# Reshaping a nanobody against an S24/S26 peptidase domain

The target is a peptidase S24/S26A/S26B/S26C domain-containing protein from an Actinomycetes bacterium, possibly just one domain of it. The site combines strands and loops from near both ends of the chain.

Target sequence: MTALTTIQIIGPSMEPCLRNNDVWVAKPGKVAHPGQIIVFREPGRPELLSVKRIDRATTDGWWVVADNPVGAIDSEQFGAVPFDAVVARLLFRIRPLFRRS

Starting nanobody: QVQLVESGGGLVQPGGSLRLSCAASGFTFSDHYMNWYRQVPGQGLEWVTSIDPEGDTVYADSVKGRFTVSRDNPKSTVSLQMNSLKPEDTGVYYCMALDEDDPYYPHWGQGTQVTVSS

Residues are numbered sequentially along each chain, without an antibody numbering scheme. All structures and binding effects here are computed, not measured. Each design mutates the best nanobody so far, the incumbent, and is compared with it.

## 1. D56N

Problem: The binder's D56, in CDR2, packs against target T2 and L4 and forms a salt bridge with target K27. What does D56N do?

Solution: The modelled interaction gets weaker. Asparagine touches target T2, A3 and L4 but loses the salt bridge. Since its shape is similar, the missing charge is the likely cause.

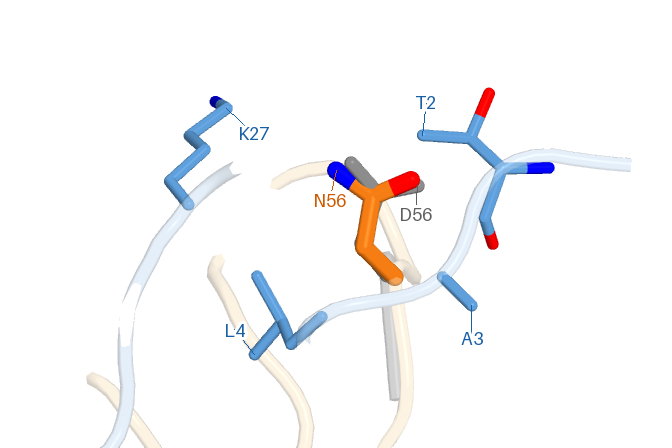
D56N near target T2, A3, L4 and K27, with the old side chain gray, the new one orange and target residues blue. Throughout, dashed lines are the polar contacts of just the one model drawn; the text counts only contacts that most of the models share.

## 2. D101Y, Y105P and P106A

Problem: Binder D101, Y105 and P106, in CDR3, have no steady target contact. What follows from D101Y, Y105P and P106A together?

Solution: The calculation finds little difference, and the incumbent stays. None of the replacements settles against the target either.

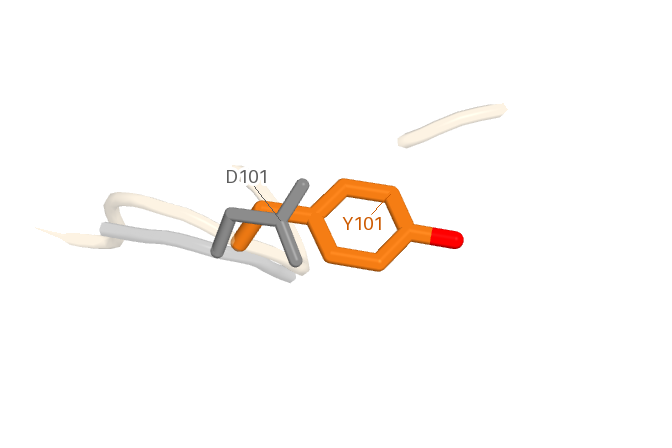
D101Y, with no target residue close enough to draw.

## 3. D56V

Problem: How does D56V affect the binder aspartate that meets target T2, L4 and K27?

Solution: It is strongly disfavored by the calculation, which finds no reliable pose. Valine removes the charge, as asparagine does, and its branched, nonpolar shape may also suit this loop poorly.

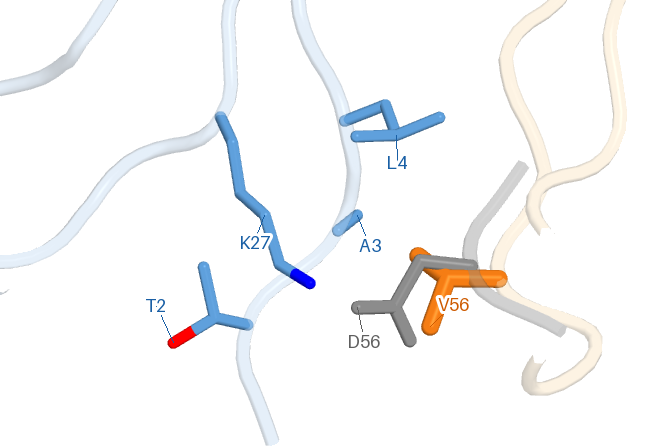
D56V beside target T2, A3, L4 and K27.

## 4. Y33G

Problem: Binder Y33, in CDR1, rests against target L91 and F92. What happens with Y33G?

Solution: The modelled interaction gets much weaker, and the binder's placement becomes uncertain. Glycine probably leaves these hydrophobic residues uncovered and may loosen the loop.

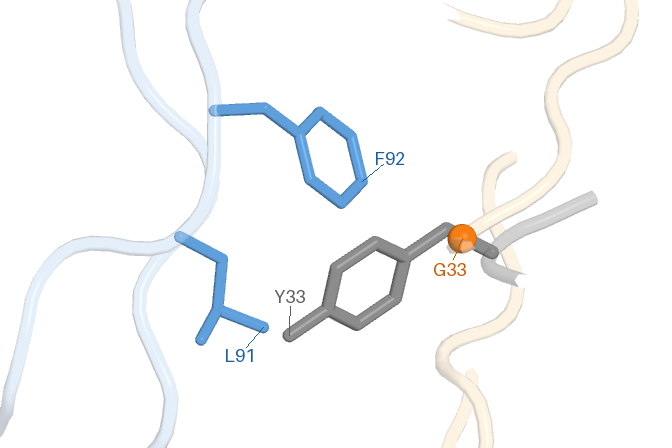
Y33G with target L91 and F92.

## 5. S50Y

Problem: Binder S50, in CDR2, touches target F92. How does S50Y fare?

Solution: The calculation heavily disfavors it and yields no trustworthy pose. Aromatic rings often pack well together, but a space occupied by serine probably cannot hold tyrosine.

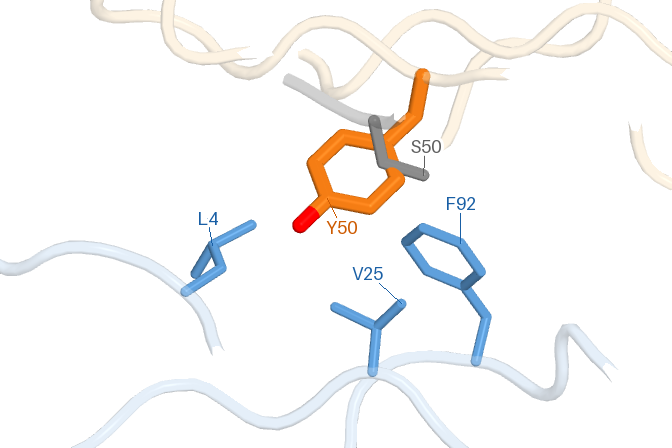
S50Y among target L4, V25 and F92.

## 6. P53T, D101Y and P106G

Problem: Binder P53 in CDR2, like D101 and P106 in CDR3, lacks steady target contact. What do P53T, D101Y and P106G do together?

Solution: The modelled interaction gets stronger, and this becomes the incumbent. The new residues make no lasting contacts that explain the gain. Replacing the prolines might let the loops settle differently, but no single mutation can be credited.

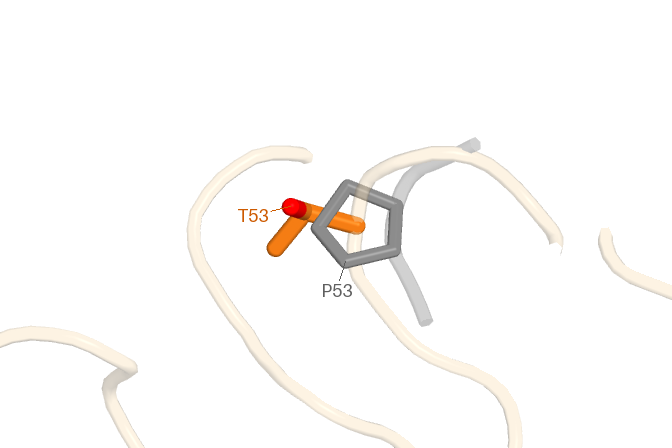
P53T, with no target residue within drawing range.

## 7. L98I

Problem: Binder L98, in CDR3, packs against target F92. What is the effect of L98I?

Solution: The calculation disfavors it. Isoleucine still touches target F92, and binder N35 now does too, so lost contact is not the explanation. Branching nearer the backbone may fit awkwardly.

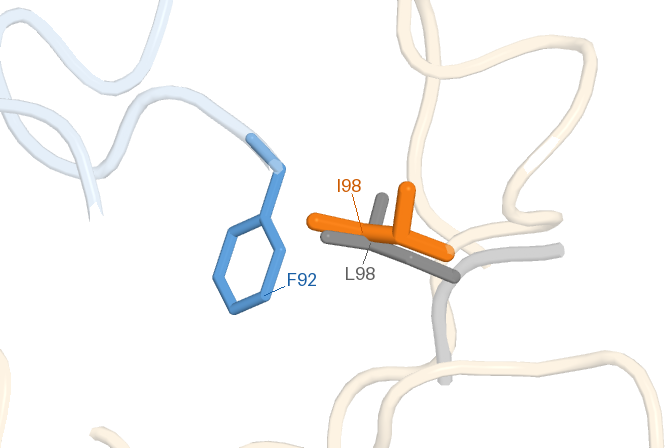
L98I next to target F92.

## 8. D52H

Problem: Binder D52, in CDR2, contacts target L4 and forms a salt bridge with target K27. What does D52H change?

Solution: The modelled interaction becomes far weaker. Histidine touches both residues without the salt bridge, while binder L45 picks up contact with target F98. A bulkier, mostly neutral ring seems a poor substitute for an acid beside lysine.

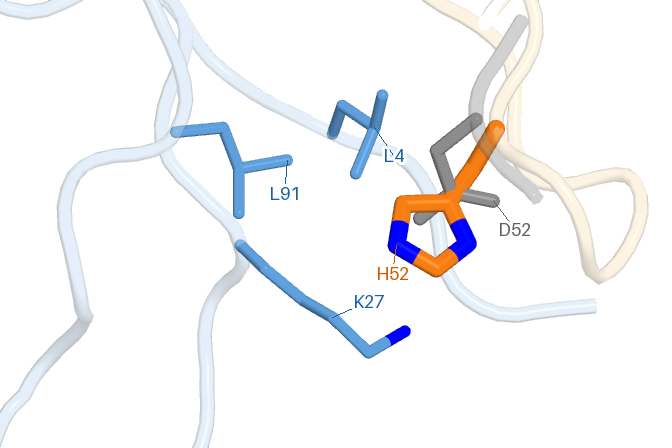
D52H with target L4, K27 and L91.

## 9. V58E

Problem: Binder V58, in CDR2, sits against target L4, T5 and V25. How does V58E compare?

Solution: It is sharply disfavored by the calculation, with no dependable pose. Glutamate probably forces a longer, charged side chain into a snug, largely nonpolar spot.

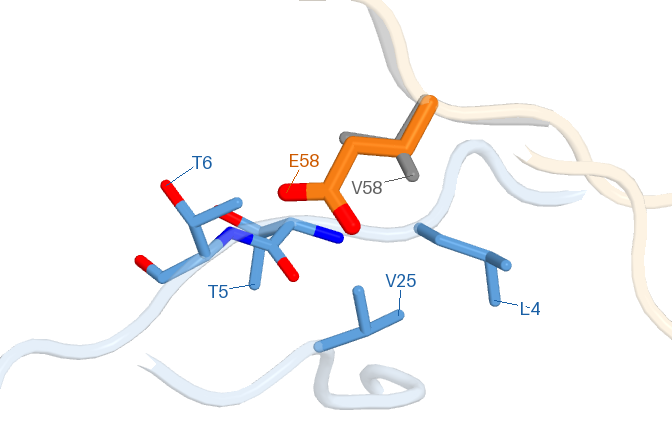
V58E overlaid on the earlier design's pose, with target L4, T5, T6 and V25.

## 10. D52V, D56A and P103Y

Problem: Binder D52 and D56 pair with target K27, while binder P103, in CDR3, grazes target L91 and F92. What comes of D52V, D56A and P103Y?

Solution: Together they leave the modelled interaction much weaker. V52 and A56 touch only target L4, and Y103 reaches target W24 and F92. The lost salt bridges probably outweigh the new packing, though the mutations are not separated here.

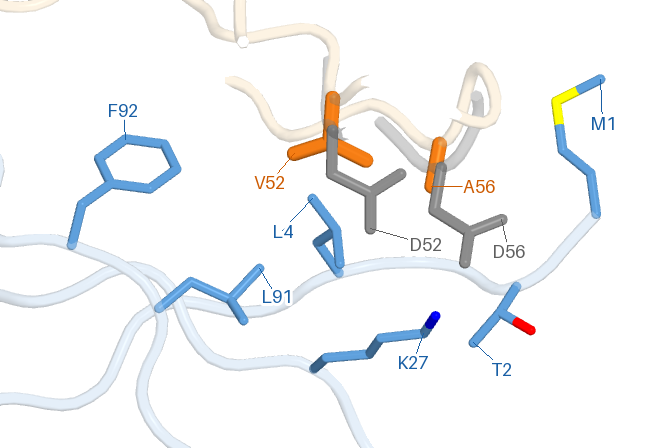
D52V and D56A with target M1, T2, L4, K27, L91 and F92.

## 11. P103V

Problem: What does P103V alone do, given binder P103's faint contact with target L91 and F92?

Solution: The modelled interaction barely changes, so proline stays. Valine packs against target F92, but this extra contact apparently adds little.

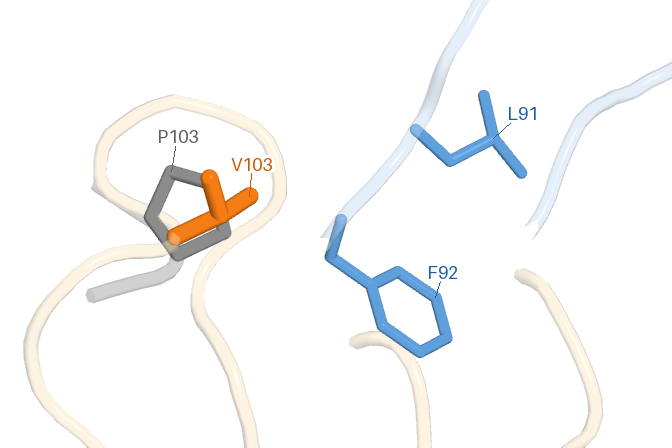
P103V near target L91 and F92.

## 12. G55V, V58W and P103D

Problem: Binder G55, in CDR2, brushes target M1; binder V58 meets target L4, T5 and V25; and binder P103 skims target L91 and F92. What results from G55V, V58W and P103D?

Solution: The calculation strongly disfavors the combination and cannot place it with confidence. Tryptophan may be too large, valine may strain a glycine turn, or aspartate may suit its nonpolar neighbors poorly. The cause is not isolated.

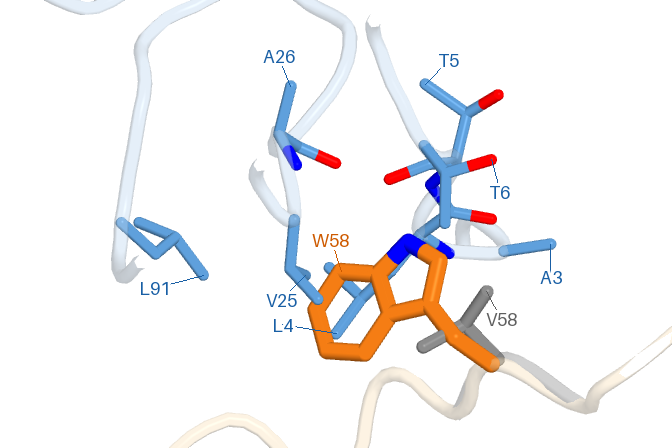
V58W overlaid on the earlier design's pose, with target A3, L4, T5, T6, V25, A26 and L91.

## 13. L98S

Problem: Binder L98 lies against target F92. What happens with L98S?

Solution: The calculation rates it about level, and leucine stays. Serine loses steady contact, and binder Y33 leaves target L91. However, binder Y37 hydrogen-bonds to the backbone of target I94, and binder Y101 meets target C17 and W24. These gains may offset the losses, suggesting that this position tolerates shrinking better than isoleucine's shape.

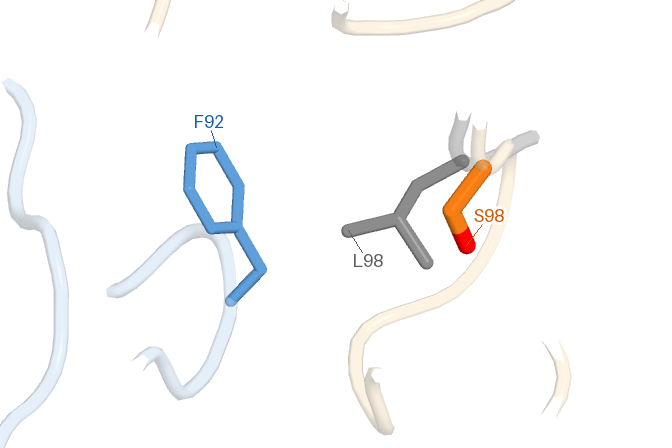
L98S beside target F92.

## 14. E54D

Problem: Binder E54, in CDR2, forms a salt bridge with target K27. What does the shorter acid of E54D do?

Solution: The modelled interaction holds roughly steady, and glutamate is retained. Aspartate keeps the salt bridge, so either length appears to reach.

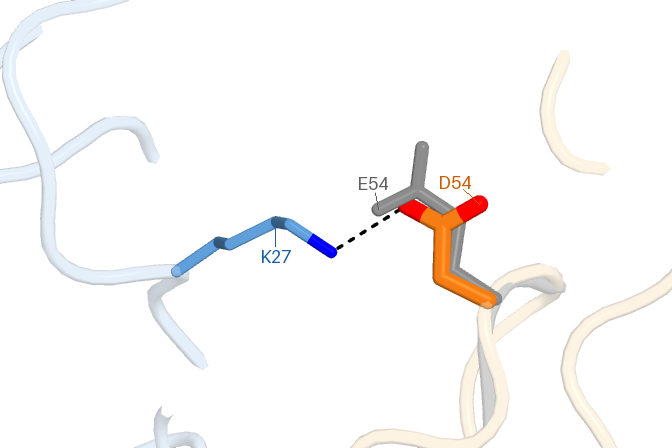
E54D with target K27.

## 15. S50A

Problem: Binder S50 contacts target F92. What is the outcome of S50A?

Solution: It is favored by the calculation and joins the incumbent. Alanine keeps the contact, and binder N35 also meets target F92. Dropping the hydroxyl probably suits this nonpolar ring without the crowding expected from tyrosine.

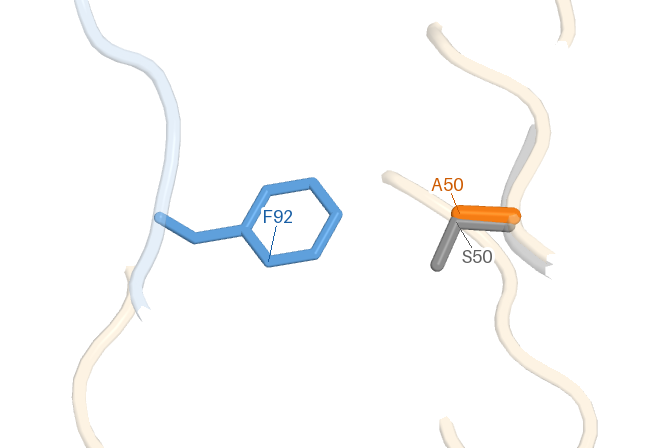
S50A against target F92.

## 16. Y33F

Problem: Binder Y33 covers target L91 and F92. How does Y33F fare?

Solution: Little changes in the modelled interaction, so tyrosine remains. Phenylalanine keeps the same contacts. Together with the glycine result, this suggests that the ring matters and the hydroxyl is dispensable.

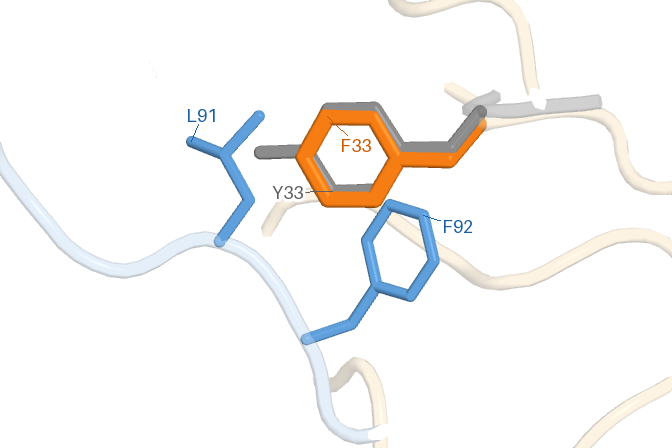
Y33F alongside target L91 and F92.

## 17. E100D

Problem: Binder E100, in CDR3, has no persistent target contact. What does E100D do?

Solution: The modelled interaction gets stronger, giving a new incumbent. Aspartate only grazes target F92, but binder Y101 now packs against target C17 and W24, and binder Y37 hydrogen-bonds to the backbone of target I94. The shorter side chain may act indirectly, by repositioning CDR3.

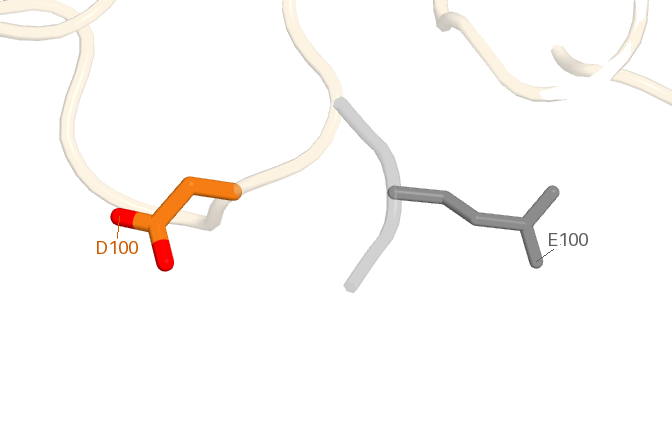
E100D, with the earlier binder overlaid on the variant's pose and no target residue close enough to draw.

## 18. Y33V, D56H and Y101V

Problem: Binder Y33 touches target L91 and F92, and binder D56 meets target T2, L4 and K27. Binder Y101 contacts target C17 and W24 and shares a backbone hydrogen bond with target R93. What follows from Y33V, D56H and Y101V?

Solution: The set is heavily disfavored by the calculation. V33 keeps only target F92, V101 loses steady contact, and binder Y37 loses its hydrogen bond. H56 still touches target T2 and L4 and hydrogen-bonds to the T2 backbone, but makes no salt bridge. Lost rings and lost charge could all contribute.

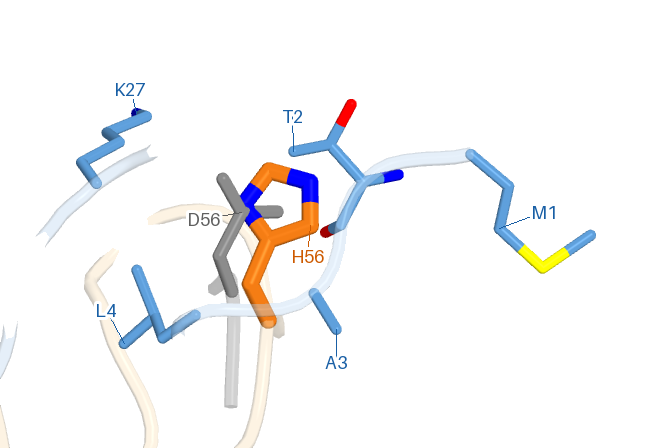
D56H with target M1, T2, A3, L4 and K27.

## 19. Y104E

Problem: Binder Y104, in CDR3, packs against target F98. What does Y104E bring?

Solution: The modelled interaction is essentially unchanged, and the incumbent stands. Glutamate still touches target F98 and hydrogen-bonds to the backbone of target R99, perhaps compensating for the missing ring.

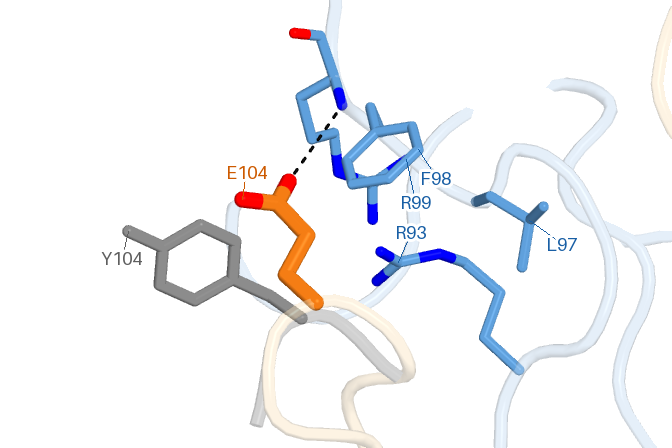
Y104E near target R93, L97, F98 and R99.

## The best design

The best design is number 17, carrying S50A, P53T, E100D, D101Y and P106G. Its modelled interaction is far stronger than the starting nanobody's, and its interface is predicted with confidence.

Final nanobody: QVQLVESGGGLVQPGGSLRLSCAASGFTFSDHYMNWYRQVPGQGLEWVTAIDTEGDTVYADSVKGRFTVSRDNPKSTVSLQMNSLKPEDTGVYYCMALDDYDPYYGHWGQGTQVTVSS

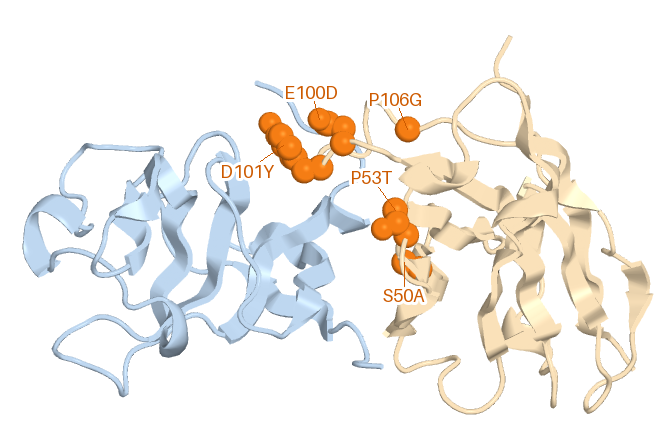
The final complex, with the target pale blue, the binder pale orange and side chains that differ from the start as orange spheres.

## What this target wants from a binder

The predictions favor acids around target K27, supplied by binder D52, D56 and either glutamate or aspartate at 54. Beside them, compact V58 fits target L4, T5 and V25, while binder T57 pairs with the backbone of target L4.

Around target L91 and F92, they favor an aromatic ring at binder position 33 and a small, nonpolar alanine at 50, with leucine or serine tolerated at 98. Binder framework residues Y37, L45, W47 and W108, never varied here, extend the hydrophobic surface over target I94 and L97.

In CDR3, the favored arrangement has aspartate at 100, Y101 against target C17 and W24, and D102 in a salt bridge with target R93. Binder positions 103 and 104 tolerate some change.

The predictions argue against removing the binder's charge at 52 or 56, or placing glycine at 33, a large ring at 50, isoleucine at 98 or glutamate at 58. Bulk at 58 is also suspect, though it is tested only in combination.